Tuning a minibinder against an archaeal DUF3168 protein

Target, a DUF3168 domain-containing protein from Candidatus Bathyarchaeota archaeon: MLKEISDTIISLLRSDPMLQSRVKAWFRGYPRVFEKYPYIAVIWIGGDITYTGGIFEYRNDYEVLIVDLKPNPEEVEDSVMELSERVYDILSSRQDLNGIVDDSKLIRWDSECMKIGEGFIKGVRMVLRIRMILHKP

Starting minibinder, 94 residues: MSLLEKIVEDAYEIMRKVGLEVSREEIARAVEKYVGPEDLEEVSKAARFFSRYGVGATPEQQVALLRKLGALNEAFRLLQPAVEELVELGLRRQ

The predicted pose of the binder on its target:
């Protein structure tokens, strides 16, 4: 279930022609090498279960990291904004993740930027909340 | 929250992500040993970035990545010995 959700998020993003052509590395889990930019990573970060009236609601949160490196701060800003907007559009338009979950929603995002060598690295962190409702048989 | 407290929370997250048990107090002591007050702001930015985007899958990968970043950015370089000390401490406890 958790692995299938992660694989589906990656598959939805990798099937997009713009992201497929632009993104140089894809990770399930935390990235292990900072040599290819831009990259995208999908990480399960936790969740909870609630029960009300014979209905189980499973909530699982996934991080989607979008990171790029460019020679100047304006280029990295533009690149990461463009990539992030595309990721947002893809995920917000497929809330059931091809039917494997009941709902998904981007609930938070933030960004960080730093100088690295002669360039600038910028990352965006998005949190995707997955909801699955199981009915008592 | 102070700059030091922010660094401590981000470093705690770094340790947690690779499965090492170190206390916030131990982290604060390690950071204070290697990072002077004048460097806290830049190190805080580096710690935040590393905690979000740079954590390796193992303690050894985490150290290796931080060494690569430290070669390219002084704030990561300043953070490096604190993280290495804390990784060594955490590994001894396993």
């Amino acid at each position: 279930m958790l692995k299938e959700i992660s694989d589906t998020i990656i598959s939805l993003l990798r099937s997009d022609p713009m992201l497929q052509s632009r993104v140089k590395a894809w990770f399930r889990g935390y990235p292990r090498v900072f040599e290819k930019y831009p990259y995208i990573a999908v990480i399960w970060i936790g969740g909870d279960i609630t029960y009300t009236g014979g209905i189980f609601e499973y909530r699982n949160d996934y991080e989607v990291l979008i990171v790029d490196l460019k020679p100047n701060p304006e280029e990295v800003e533009d690149s990461v904004m463009e990539l992030s907007e595309r990721v947002y559009d893809i995920l917000s338009s497929r809330q059931d993740l091809n039917g494997i979950v009941d709902d998904s929603k981007l609930i938070r995002w933030d960004s960080e930027c730093m100088k690295i060598g002669e360039g600038f690295i910028k990352g965006v962190r998005m949190v995707l909340r997955i909801r699955m409702i199981l009915h008592k048989p | 929250m102070s700059l030091l407290e922010k660094i401590v929370e981000d470093a705690y997250e770094i340790m947690r992500k690779v499965g090492l048990e170190v206390s916030r107090e131990e982290i604060a002591r390690a950071v204070e040993k290697y990072v002077g007050p004048e460097d806290l702001e830049e190190v805080s930015k580096a710690a935040r970035f590393f905690s979000r985007y740079g954590v390796g899958a193992t303690p050894e990968q985490q150290v290796a990545l931080l060494r690569k970043l430290g070669a390219l950015n002084e704030a990561f370089r300043l953070l490096q010995p604190a993280v290495e000390e804390l990784v060594e401490l955490g590994l001894r406890r396993q």

The site is a set of target strands with loops alongside. On the strands, nonpolar L65, V67, M114, I116 and I121 lie near G123 and the charged D110, E112 and R125, while a loop presents Y30, P31, R32 and F34. The binder starts with helix 3 against the strands, helix 4 reaching target F34 and I116, and helix 5 touching target M114 and I116.

All structures and binding outcomes here are computed, not measured. Each candidate is built on the best design so far, the parent, and compared with it.

1. Against the target, the Y53L, L65V, F76A candidate is predicted to perform far worse than the starting design. Binder Y53, on helix 3, lies across target L65, V67, E112 and G123 through R125, whereas leucine reaches only L65 and G123. On helix 5, alanine gives up F76's packing against target M114 and I116, and binder position 65 shifts from target F34 to V33. Losing either ring could explain the drop.

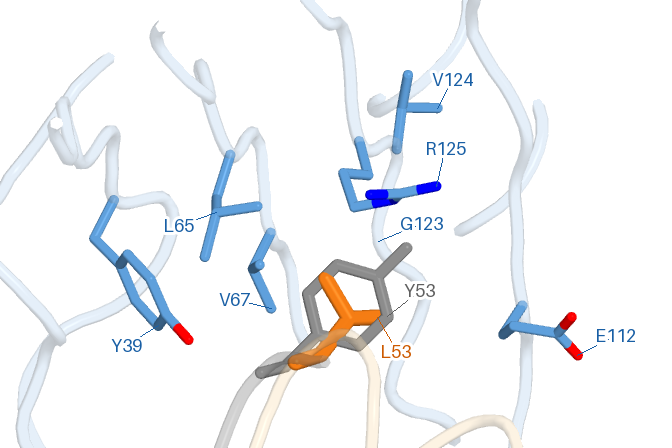
Y53L, with the old side chain in gray, the new one in orange and target residues including L65, V67 and G123 in blue. Throughout, dashed lines are the polar contacts of just the one model drawn; a bond that most other predictions lack is treated as absent in the text.

2. The model says Y53F, L65Q and L72E together strengthen the interface, so this becomes the parent. F53 keeps the tyrosine's packing but loses its hydrogen bonds to the backbone of target G123 and R125, suggesting that the ring matters more than the hydroxyl. On helix 4, Q65 still touches target F34, and E72 still touches target I116 and G117. Binder A57 and Q61 gain hydrogen bonds to the backbone of target P31 and R32, while K68 loses its salt bridge to target E35. No single change can take the credit.

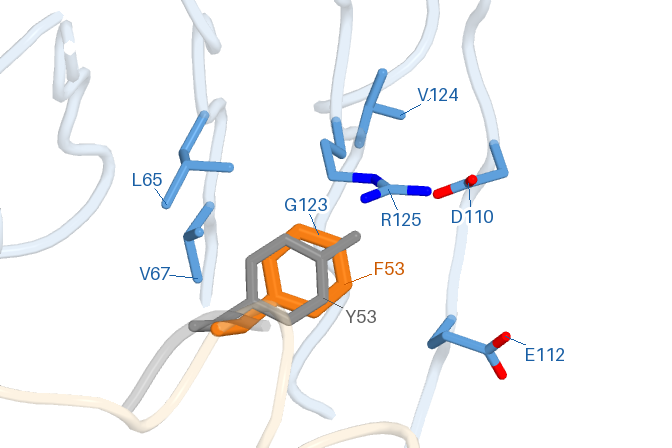
Y53F beside target L65, V67, G123 and R125.

3. F49L is predicted to make the binder less potent at binding than the parent. On helix 3, F49 covers target E112, C113, M114 and I121. Leucine keeps the first three but misses I121. That shorter reach may cost more than is recovered by new contacts from binder A46 to target M114 and from N73 to target I116.

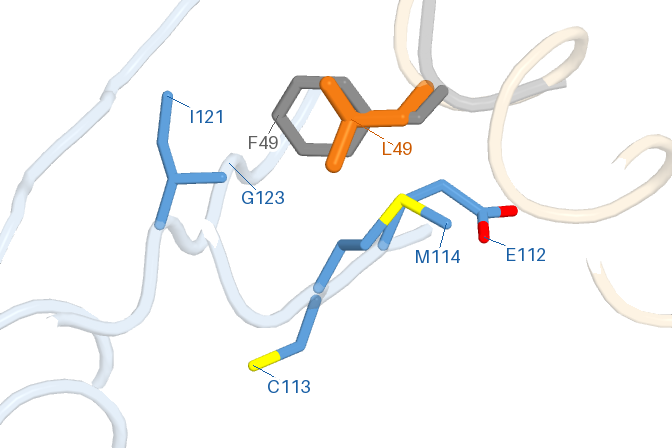
F49L with target E112, C113, M114 and I121.

4. With F53N, modelled binding comes out far weaker than for the parent. The backbone hydrogen bond to target Y39 survives, but the broad packing shrinks to target G123 alone. A small polar amide is probably poor cover for the space that glycine leaves open beside target L65 and V67. Binder R52 also loses its salt bridge to target E112, and A57 its bond to target P31.

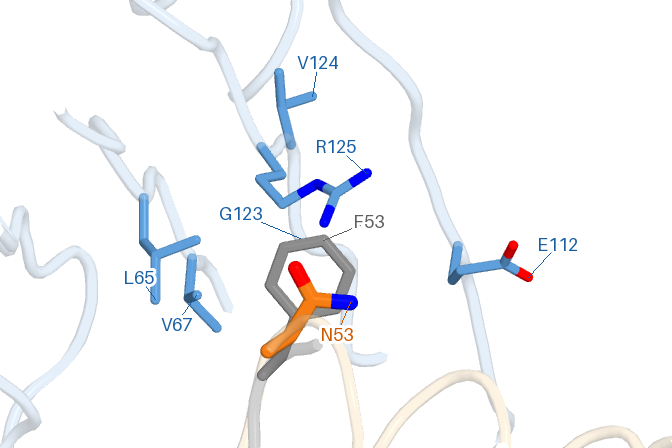
F53N near target L65, V67 and G123.

5. Computed for F49R: far weaker binding to the target. The model cannot place this binder reliably, so there are no new contacts to read. The likely problem is that a charged group, which needs water or a partner, replaces a ring lying against nonpolar target M114 and I121. Nearby target E112 apparently does not compensate.

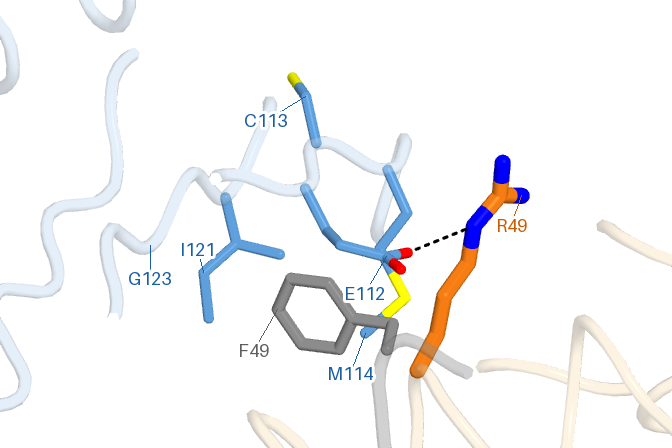
F49R alongside target E112, M114 and I121.

6. If F49N, R52I and G56I are introduced, binding is expected to weaken sharply. In the parent, binder F49 covers target M114 and I121, R52 forms salt bridges with target D110 and E112, and loop residue G56 grazes target Y30, P31 and F34. No dependable arrangement emerges for the candidate. Lost packing, lost charge pairing and a crowded loop are all plausible causes.

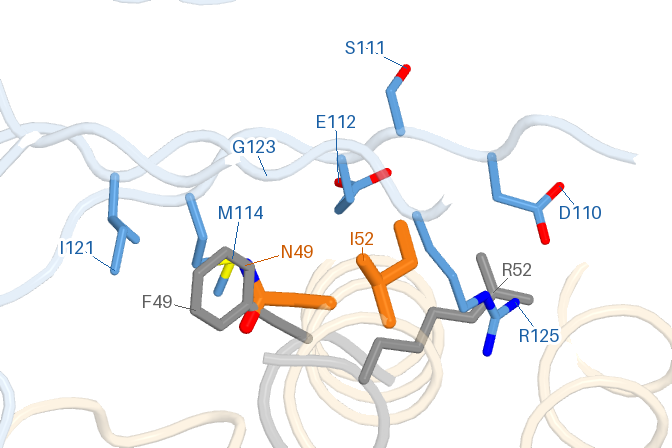
R52I and F49N with target D110, E112, M114 and R125.

7. The K45E, V55A, K68L candidate is predicted to perform worse than the parent. Binder positions 45 and 68 make only glancing contact before and after. Loop residue V55 rests against target Y30, which alanine only brushes, and the hydrogen bonds from binder A57 and Q61 to target P31 and R32 disappear. A looser hold on that target loop is a reasonable explanation.

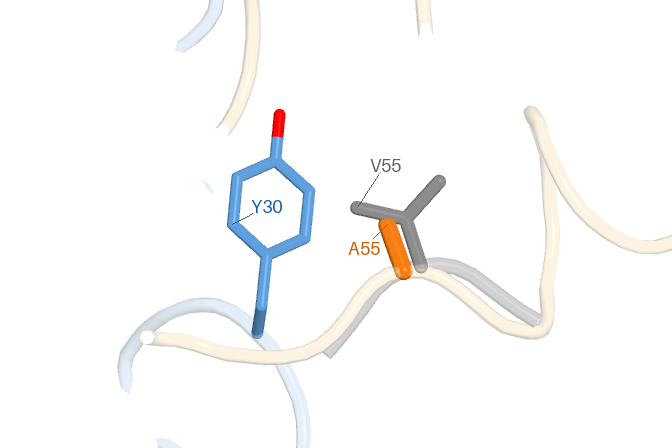
V55A next to target Y30.

8. The model says A11V, F49L and Q61I strengthen the interface, and all three are carried forward. On helix 4, I61 trades a hydrogen bond to the target R32 backbone for added packing against target F34, a natural partner for a nonpolar side chain. V11, on helix 1, has no lasting target contact. Unlike in candidate 3, L49 now reaches target I121, so the accompanying changes may help the smaller residue settle in.

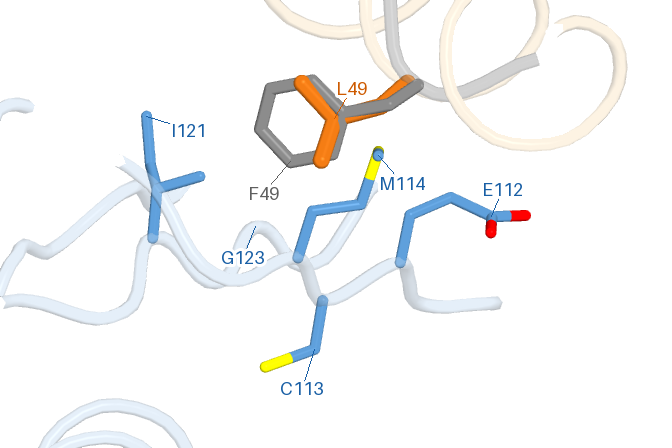
F49L among target E112, C113, M114 and I121.

9. By prediction, Q62S makes the binder more potent at binding, and this candidate becomes the parent. Neither glutamine nor serine at this helix 4 position holds a contact with the target. Binder K45 gains packing against target M114, but the contacts do not really explain the improvement.

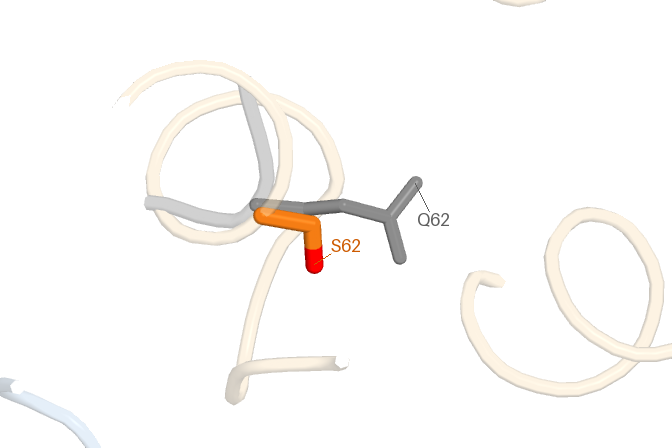
Q62S, with no target residue close enough to be drawn.

10. With K17W, computed binding comes out far weaker than for the parent. Binder K17, on helix 1, lies against target Y30. Tryptophan keeps that contact and adds target I45, so the contacts alone do not account for the loss. The rigid indole may fit awkwardly, or the lysine's charge may be useful here.

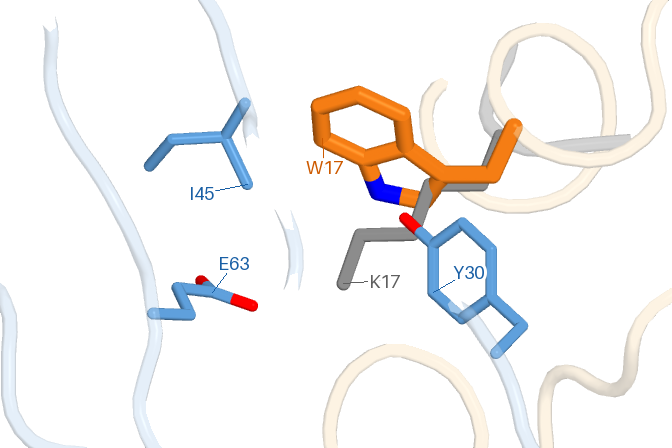
K17W with target Y30, I45 and E63.

11. Computed for E32R, F53Y and Q65I: much weaker binding. Y53 regains its hydrogen bonds to the backbone of target G123 and R125, I65 still meets target F34, and binder position 32, on helix 2, stays off the interface. Binder K68 recovers its salt bridge to target E35, but K45, L49 and I61 lose packing against target M114, C113 and F34, respectively. The added polar bonds may not repay that loss, though the tyrosine cannot be singled out.

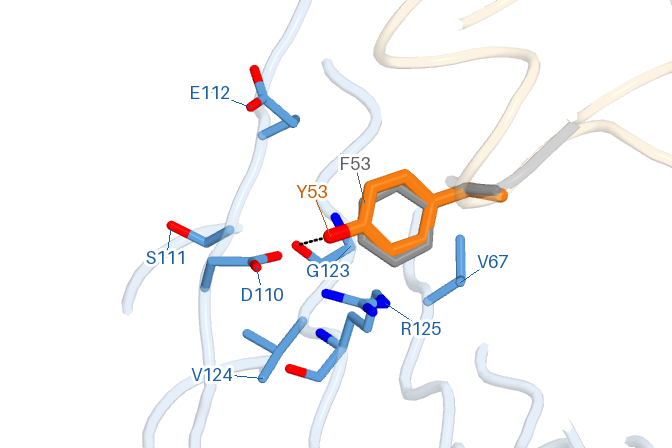
F53Y beside target V67, E112, G123 and R125.

12. If R52W, A57V and A75E go in, binding is predicted to weaken. W52, on helix 3, lies against target D110, E112 and R125 but cannot keep arginine's salt bridge to D110. Binder V57 adds contact with target Y30 and E75 with target M114, while F53 loses target E112. The missing charge pair and a carboxylate placed against methionine are both possible causes.

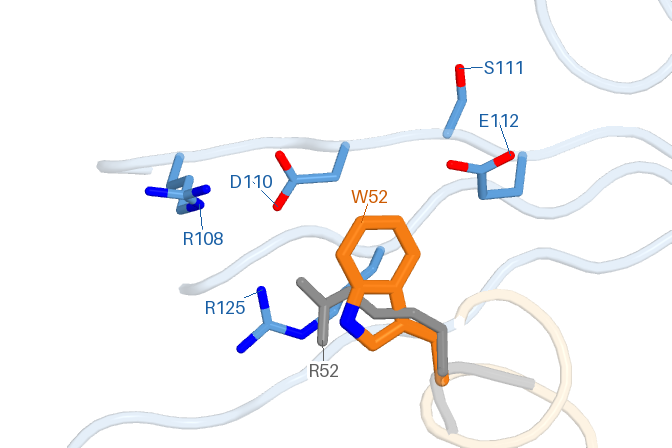
R52W near target D110, E112 and R125.

13. Against the target, the E42D candidate is predicted to perform on par with the parent, which is retained. Binder E42, on helix 3, only skims target M114, and the shorter aspartate makes no steady contact. The charge is unchanged, and there was probably little to lose.

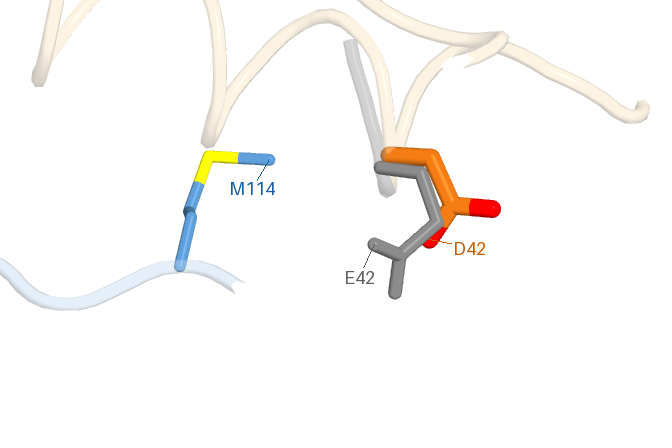
E42D and target M114.

14. The model says R48A, K68R and F76Q greatly weaken the interface. Binder F76 covers target M114 and I116, whereas glutamine leaves both and only grazes target F34. R68 lacks the lysine's hydrogen bond to the target F34 backbone, and binder position 48 moves from target E112 to M114. Binder K45 and A46 also lose target M114, which suggests a shifted binding arrangement. As in candidate 1, the F76 ring is a suspect, but it is not tested alone.

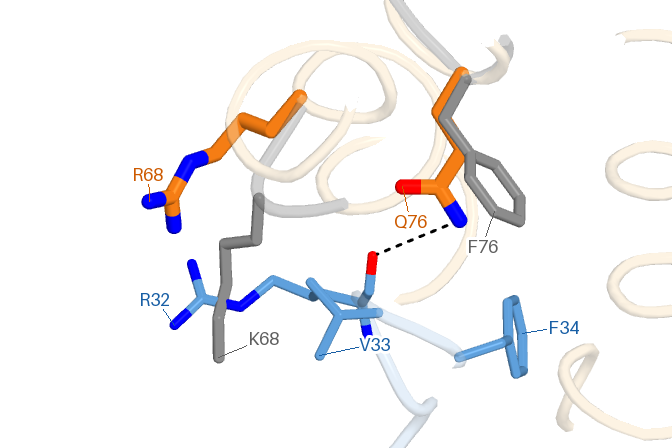
F76Q and K68R near target R32, V33 and F34, with the old binder laid onto the new pose.

15. K45R is expected to leave the binder about as potent at binding as the parent, and is not kept. Both side chains at this helix 3 position rest against target M114. Each offers a long aliphatic stem with a positive tip, which probably makes them interchangeable here.

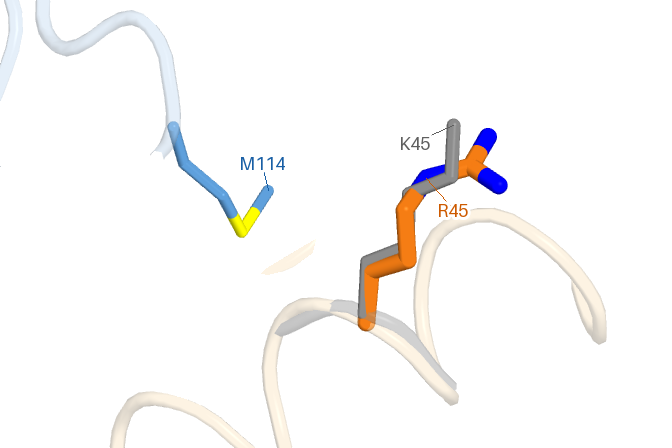
K45R beside target M114.

16. With A46V, L49E and R52A, predicted binding comes out far weaker, and the binder's placement is uncertain. In the parent, A46 and L49 both touch target M114, and R52 pairs with target D110. Glutamate at 49 would put a negative charge on nonpolar surface beside target E112, just as R52A removes a nearby positive one. Valine at 46 might add crowding.

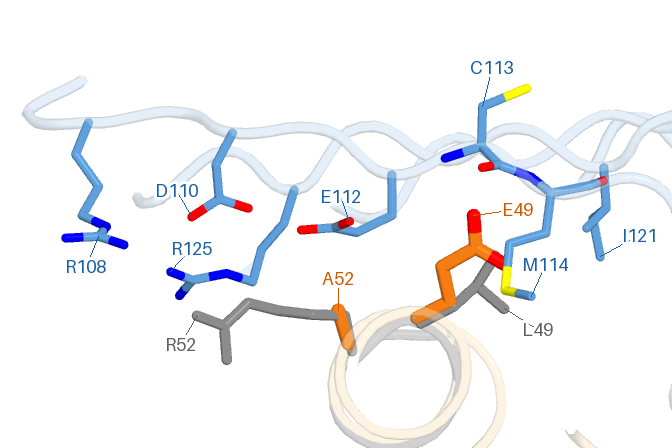
L49E and R52A laid onto the earlier design's pose, near target D110, E112, M114 and I121.

17. Computed for K45L, F53Q and A57V: far weaker binding, with no trustworthy model of the complex. In the parent, K45 touches target M114, A57 meets target P31 and R32, and F53 spans the patch around target G123. Given candidate 4, replacing that ring with an amide is the likeliest cause, although the other changes may contribute.

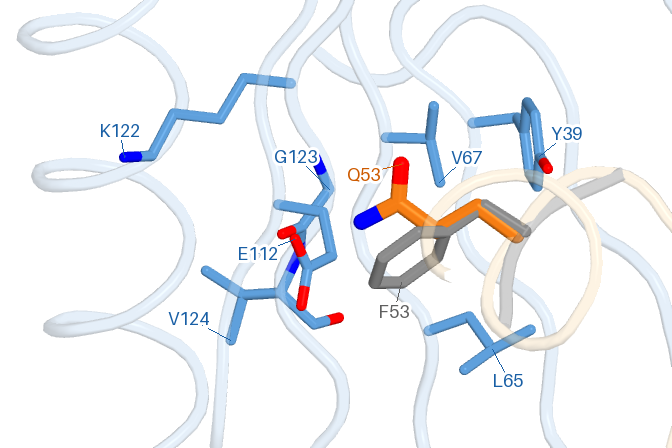
F53Q laid onto the earlier design's pose, with target Y39, L65, V67 and G123.

18. If K17F, L49Y and I61E are introduced, modelled binding weakens greatly. F17 still meets target Y30, but Y49 loses target C113 and E61 loses target F34. Binder K45 and A46 come off target M114 and N73 off target I116, although E72 gains a hydrogen bond to target G117. Thinner nonpolar packing may be responsible, and an aromatic at 17 also fares badly in candidate 10.

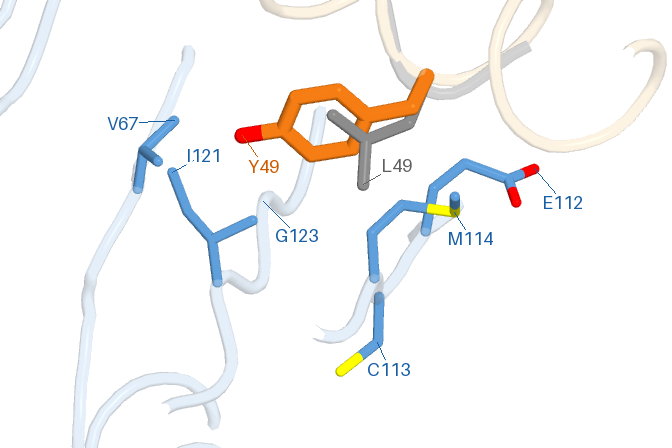
L49Y among target E112, C113, M114 and I121.

The best design overall is candidate 9, which carries A11V, F49L, Y53F, Q61I, Q62S, L65Q and L72E. It is predicted to bind far better than the start, and its interface is modelled with confidence.

Final sequence: MSLLEKIVEDVYEIMRKVGLEVSREEIARAVEKYVGPEDLEEVSKAARLFSRFGVGATPEISVAQLRKLGAENEAFRLLQPAVEELVELGLRRQ

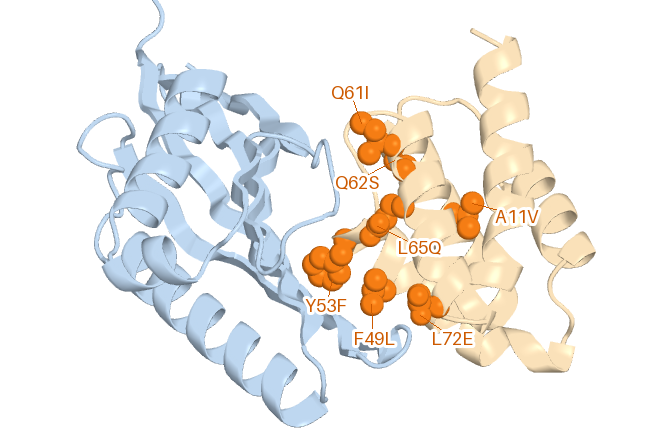
The whole final complex, with the target in pale blue, the binder in pale orange and side chains that differ from the start as orange spheres.

For this target, the predictions favor nonpolar cover over the strands. The clearest case is an aromatic ring at binder position 53, phenylalanine in the best design, lying over target L65, V67 and G123. Position 49 favors a hydrophobe that reaches both target M114 and I121, either phenylalanine or, in a suitable background, leucine. Evidence from combined changes also supports F76 against target M114 and I116, and R52 paired with target D110.

Along the target's Y30 to F34 loop, the favored binder has lysine at 17, nonpolar V55 and I61, and a backbone hydrogen bond from A57. Serine at 62 helps for no evident reason, and conservative swaps at 42 and 45 make little difference. The predictions argue against charged or small polar residues at 49, smaller nonaromatic ones at 53 and probably 76, and bulky aromatics at 17. They also show that an extra hydrogen bond or contact does not by itself make a better design.